# A nanobody interface on a DUF3168 protein from Brachybacterium

The site considered here, on a DUF3168 domain-containing protein from Brachybacterium, mixes charged side chains that are well satisfied by water with small residues that offer little to grip. A binder must repay the cost of stripping water from this surface, along with the cost of ordering its own loops. All structures and outcomes below are computed predictions, and none rests on a binding measurement.

Target sequence: MGFANAQGLVNAHLSEATGLRCVTTIPTTRPDRFVRTIRTGGFLANGVTDVARLTFECWAKSKIDAQADAQQVRAAMLALRGVTLSGVKVHRVEEISAPMDSPDSDSSTPRYVLTHEVYLRGTHRKGQ

Starting nanobody (VHH): EVQLVESGGGLVQPGGSLRLSCTASGMTSSINAMGWYRQAPGNQRELAATILRSGRLLYADSVKGRFTISRDKNTVYLQMNSLKPEDTAVYYCHLLLFPRSPGRPPYWGQGTQVTVSS

Computed backbone of the complex, before any changes:
């Protein structure tokens, strides 16, 4: 049973769906406005479903921009319920935390953070 | 200011077809996503179909094979074939602009009722 890279799959989708700069690793030269997708946990349900907990950090120059970007990410994530992405069915999306004002502790850069769990079906290997 | 003009809803028998259209105007940046969400009584609003900036199409699994979304410039069409009672909902045009400037929310149409009833 193989499972998709939930972090990468969702990050690529958000980049296309929102038009925001979405990354899984913050570049050395940090952009002024971007979304970071982080897998913060999850579990295997019933042996066949990867429940990926994904946290999205929406960084911007102002709280208003960070909040607005977080709402776009939120809408794009909830729109994935019952949708197949690149051959991977997203069975369920659960909101764990709505967007929360959470500035970066080191730089005080404005940032909103939200967390969803996405339920991704594993793929069966050919020739079992 | 951004305006969305929807048309095409109505009452149809099961197995019938309807075509929705939505035209956007007044945008100050390019369209990033445009499509349709639907909301049945007592349910949350859910995606039906959308076209992304790349031209890639997303469909809810429940409508795949029966609904076809297409776009001509600032107008998006939803061809709805083999309609079922479960498709009864208010269909909302959804427009997401590329965020050249900060914090733009998505735009929603006023909604178009689609009723599938025998």

Residues are numbered sequentially along each chain, without an antibody numbering scheme. Each variant makes one change to the running best and is compared with it. The starting nanobody, which first fills that role, cannot be placed on the target with confidence.

## CDR2 and CDR3 at the target helices

The first variant makes the change L52→F in CDR2, where the leucine has no assignable contacts because the starting pose is uncertain. The result is a far better predicted binder and becomes the running best. F52 lies against target E16 and A17 in a helix. A broad, flat ring probably covers the small alanine and the aliphatic part of the glutamate more fully than leucine can.

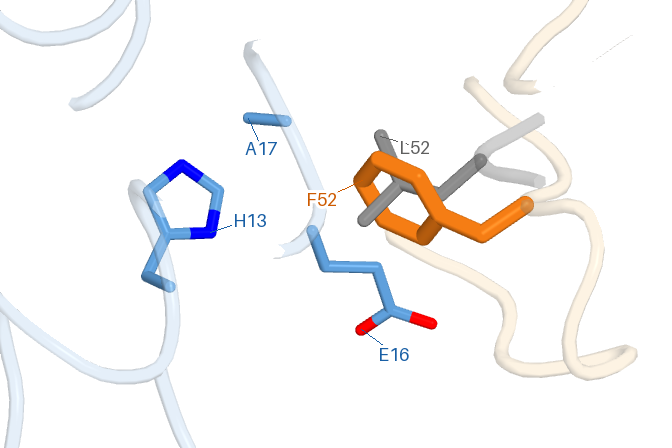
L52→F beside target H13, E16 and A17, with the old side chain in gray, the new one in orange and target residues in blue. Throughout, dashed lines are the polar contacts of just the one model drawn; the text goes by what most predictions agree on, which may be fewer bonds.

In CDR3, G103→P replaces a glycine that only grazes target R33, D65 and A68. This variant is a far better predicted binder, and the proline is carried forward. P103 rests on target D65 and A68, while binder P99 gains contact with target G19 and the backbone of binder R100 forms a hydrogen bond to target R33. Proline adds nonpolar surface and restricts the backbone, which may settle the whole loop against the target.

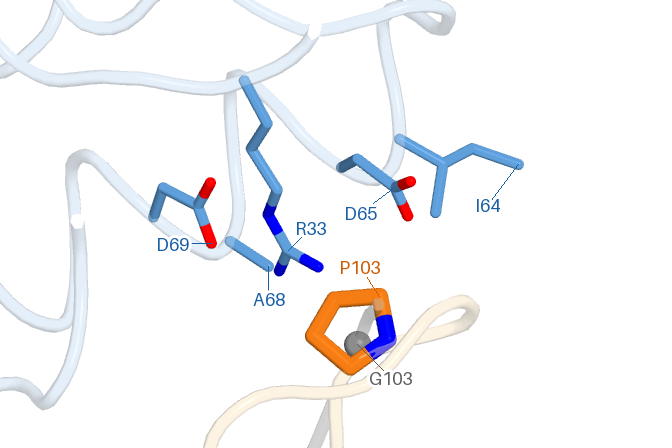
G103→P with target R33, I64, D65, A68 and D69.

R100→P alters the CDR3 residue whose backbone makes that hydrogen bond to target R33. A far poorer predicted binder results, so arginine stays. P100 hardly reaches R33, and binder P106 loses its contact with target Q72. Proline lacks an amide hydrogen and allows few backbone angles, so it probably cannot support the loop shape needed here.

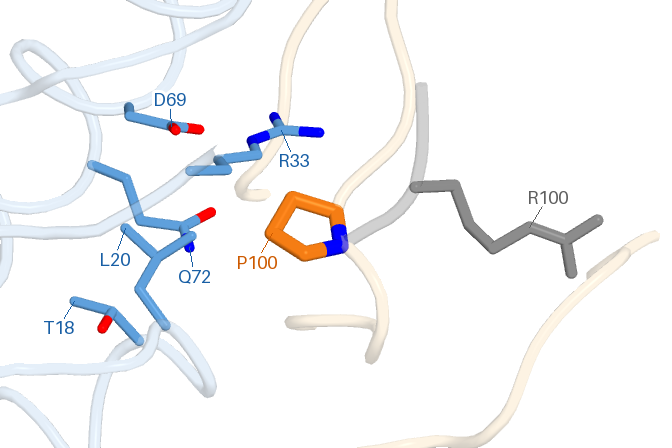
R100→P with target T18, L20, R33, D69 and Q72.

F52→K exchanges the CDR2 ring that covers target E16 and A17 for a long, positively charged side chain. The variant is a far poorer predicted binder and is set aside. The nanobody can no longer be placed reliably. Although lysine could in principle pair with E16, the position seems to call for nonpolar coverage more than complementary charge.

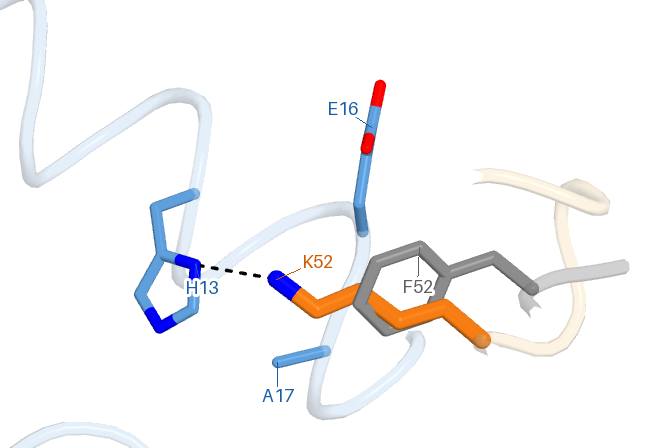
F52→K with target H13, E16 and A17.

L96→I moves the branch point of a CDR3 side chain that lightly brushes target A17, T18 and Q72. The outcome is a comparable predicted binder, and the running best keeps leucine. I96 still skims A17 and Q72, and a hydrogen bond from binder R56 to target H13 disappears at no evident cost. Such loose contact probably does little to distinguish the two isomers.

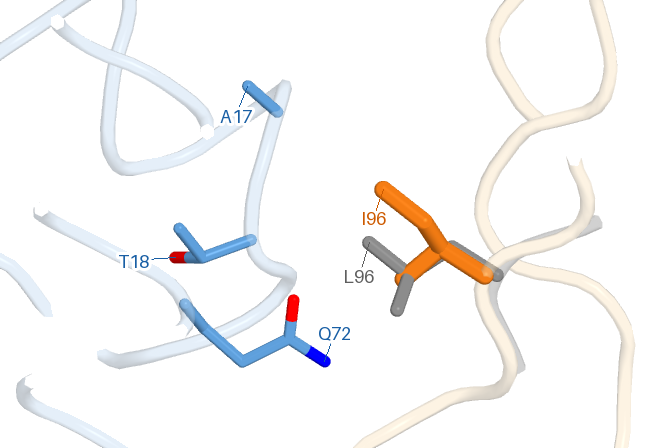
L96→I with target A17, T18 and Q72.

F52→L returns leucine to the position over target E16 and A17, now with P103 in place. This is a far poorer predicted binder, and phenylalanine is retained. L52 still contacts both residues, but binder N32 in CDR1 trades its hydrogen bonds to the backbone of target E16 and A17 for one to the backbone of T18. Binder R56 also loses its bond to target H13. The ring may therefore both cover the helix and set how neighboring loops meet it.

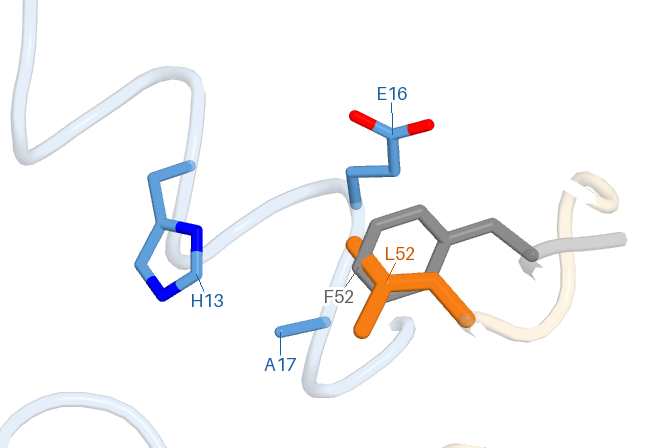
F52→L with target H13, E16 and A17.

## The loops near target D65, E16 and Q72

P102→G removes a CDR3 proline that makes only glancing contact with target D65. The variant is a poorer predicted binder and is not kept. The G102 backbone gains a hydrogen bond to D65, as does the backbone of binder R104 to target Q72. However, binder S101 loses its bond to D65, P103 its contact with target A68, and R56 its bond to target H13. P102 probably acts as a brace for its neighbors, a role that the new hydrogen bonds do not replace.

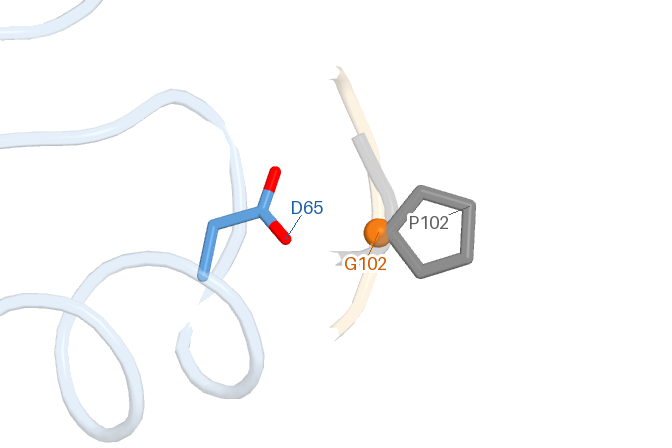
P102→G with target D65.

L57→P changes a CDR2 residue that has no persistent contact with the target. It yields a better predicted binder, which becomes the running best. P57 makes no steady contact either, and the adjacent R56 loses its hydrogen bond to target H13 and its nonpolar contact with E16. The contacts do not explain the gain, although proline may favor a useful CDR2 conformation.

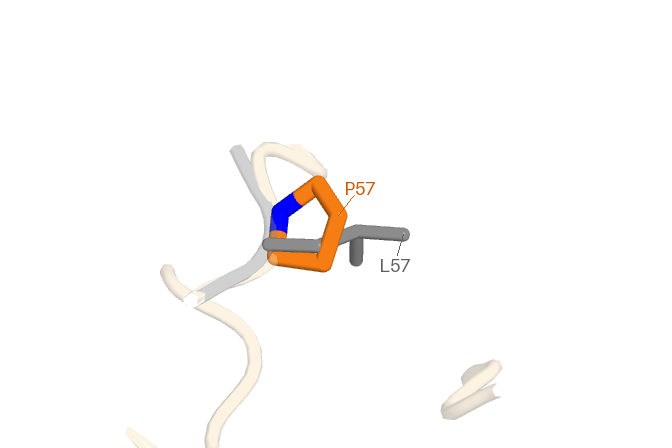
L57→P, with no target residue close enough to be drawn.

R56→K keeps the positive charge of a CDR2 residue that forms a salt bridge with target E16. The variant is neither a better nor a poorer predicted binder to any clear degree, and arginine remains. K56 makes only faint contact with E16, while binder L96 and P106 lose their contacts with target T18 and Q72, respectively. The salt bridge appears dispensable, perhaps because water competes well for both charges.

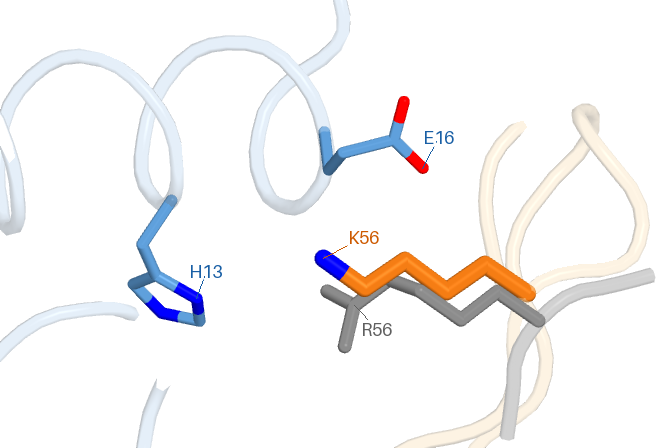
R56→K with target H13 and E16.

P106→T puts a hydroxyl-bearing side chain in place of the CDR3 proline that leans on target Q72. The change gives a poorer predicted binder and is dropped. T106 hydrogen-bonds to Q72, binder P105 gains contact with the same residue, and P103 gains contact with target D65. Binder N32, however, loses its bond to the backbone of target A17. That loss, or a more flexible CDR3, may outweigh the added contacts.

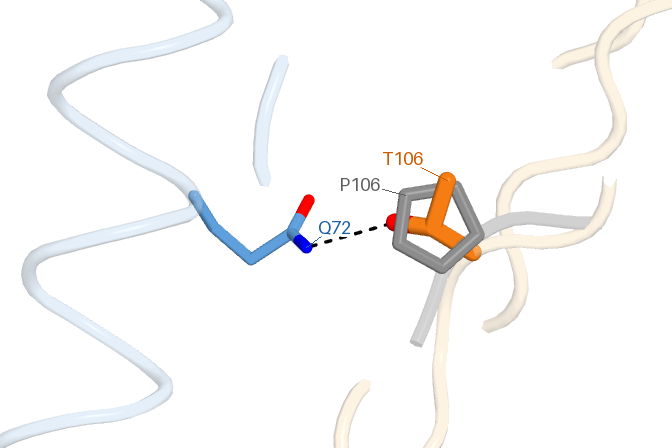
P106→T with target Q72.

## The segment from target E16 to G19

F98→I replaces the CDR3 ring that sits against target G19. This variant is an essentially equivalent predicted binder, so the running best is unchanged. I98 has no lasting contact with the target, which suggests that the ring's contact with this loop glycine contributes little.

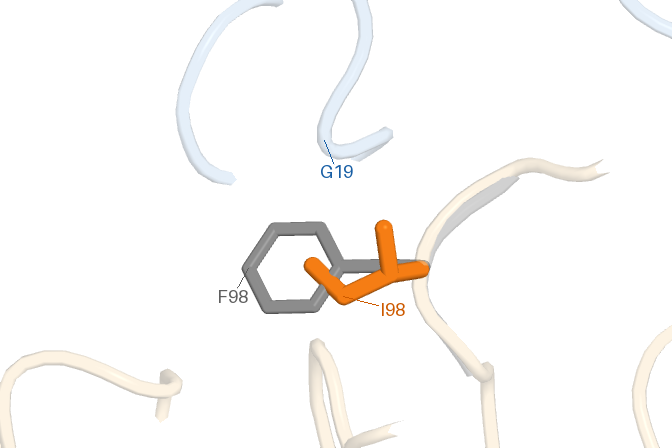
F98→I with target G19.

With R56→H, a shorter and mostly neutral side chain replaces the salt-bridge partner of target E16. Again the result is a similar predicted binder, and arginine is left in place. H56 hydrogen-bonds to E16 and lies against it, while binder L96 loses contact with target T18. Together with the lysine variant, this suggests that position 56 accepts several polar side chains and does not need a salt bridge.

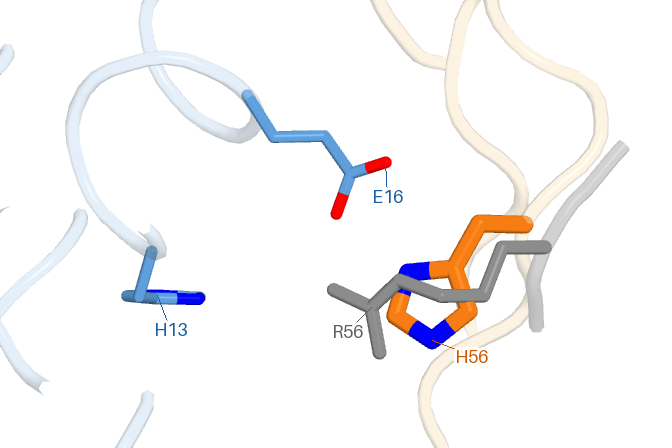
R56→H with target H13 and E16.

F52→S substitutes a small polar residue for the ring over target E16 and A17. The serine variant is a far poorer predicted binder and is discarded. As with lysine, no reliable pose emerges. Leucine, lysine and serine all fall well short of phenylalanine, consistent with a need for a large, flat, nonpolar surface.

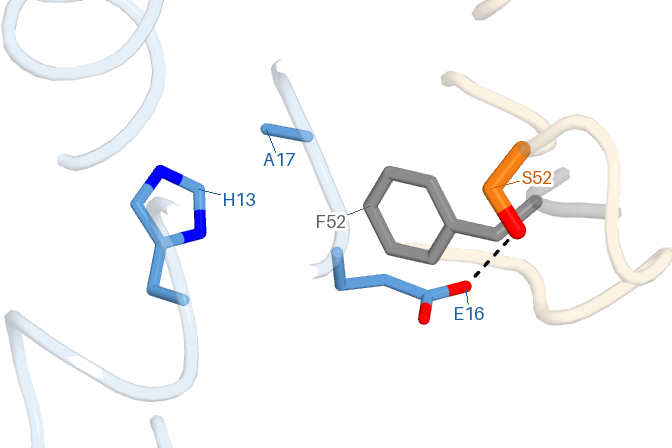
F52→S with target H13, E16 and A17.

N32→K changes the CDR1 asparagine that hydrogen-bonds to the backbone of target E16 and A17. It produces a far poorer predicted binder, and asparagine is kept. K32 merely grazes target G19, and binder F98 and P106 lose their contacts with target G19 and Q72, respectively. A new salt bridge between binder D61 and target K89 does not compensate. The short amide probably fits the backbone near the end of this helix, where lysine is too long to make the same bonds.

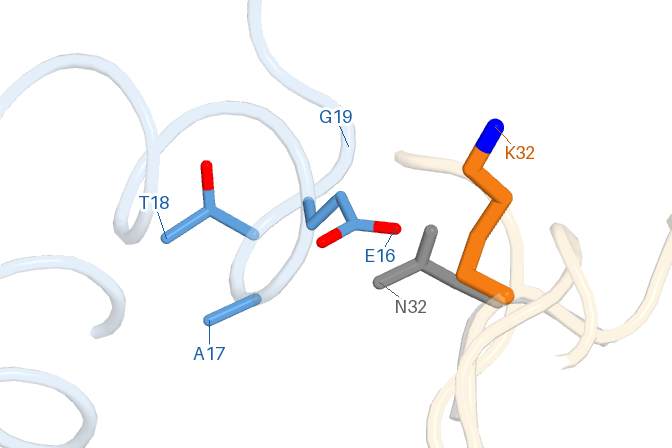
N32→K with target E16, A17, T18 and G19.

## The strand at target V83

Y59→H places a smaller ring at a CDR2 position that has only marginal contact with target V83. The variant is about as good a predicted binder as the running best and is not adopted. H59 has no steady target contact, so the tyrosine's slight touch seems to matter little.

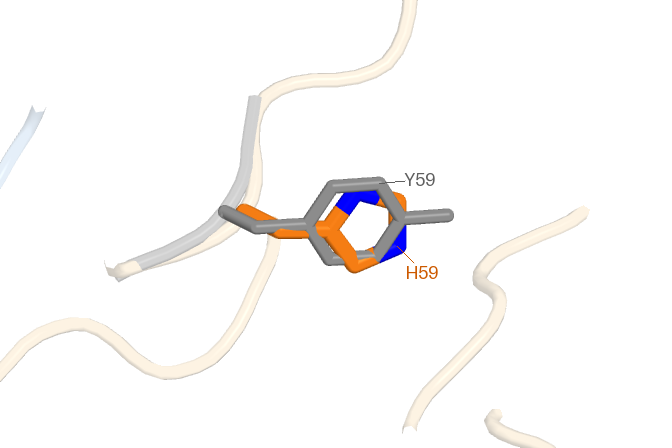
Y59→H, with no target residue close enough to be drawn.

Y59→L replaces the same tyrosine, at the edge of target V83, with an aliphatic side chain. It too is a comparable predicted binder, and tyrosine stays. L59 brushes V83 much as tyrosine does. The tolerance of both substitutions suggests a peripheral position with no need for an aromatic ring.

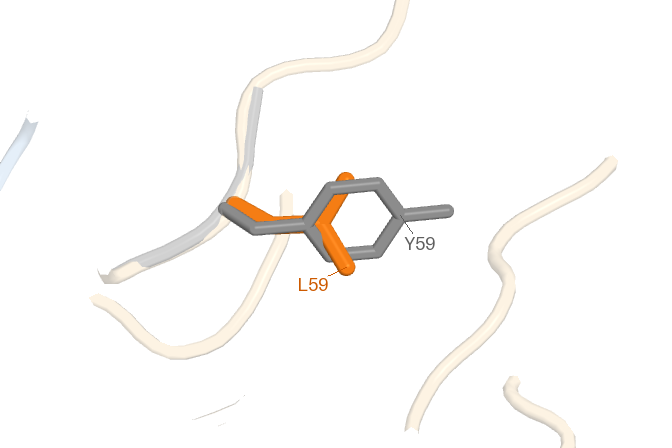
Y59→L, with no target residue close enough to be drawn.

## The assembled interface

The best design overall carries L52→F + G103→P + L57→P. It is a far better predicted binder than the starting nanobody, and its interface is modelled with confidence.

Final sequence: EVQLVESGGGLVQPGGSLRLSCTASGMTSSINAMGWYRQAPGNQRELAATIFRSGRPLYADSVKGRFTISRDKNTVYLQMNSLKPEDTAVYYCHLLLFPRSPPRPPYWGQGTQVTVSS

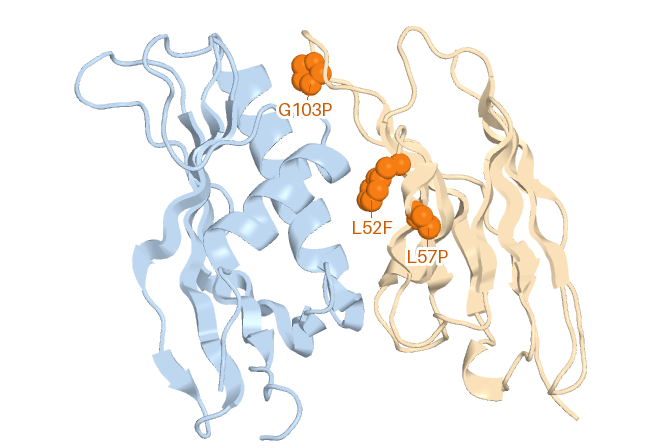
The whole final complex, with the target in pale blue, the binder in pale orange and the side chains that differ from the start as orange spheres.

At target E16 and A17, the predictions favor a broad aromatic ring at binder position 52 and a short amide at position 32 that bonds to the target backbone. Binder S54 and R56 add polar contacts to E16, although lysine or histidine serves about equally well at 56. Proline is favored at 57 without touching the target.

In CDR3, they favor a proline-rich, presumably stiff loop. P103 lies against target I64 and A68 in the final model, P106 meets Q72, and P102 appears to support the arrangement. This loop also hydrogen-bonds to target R33 through the R100 backbone and to D65 through S101, while P99 contacts target G19 and L20.

Other modelled contacts remain untested by substitution: binder Y37 with target A79, Q44 with R81, L58 with V83, and D61 with the strand from G82 to T84. Binder positions 59, 96 and 98 tolerate the changes tried. The predictions argue against smaller or charged residues at 52, lysine at 32, proline at 100, and giving up the proline at 102 or 106 in exchange for a new hydrogen bond.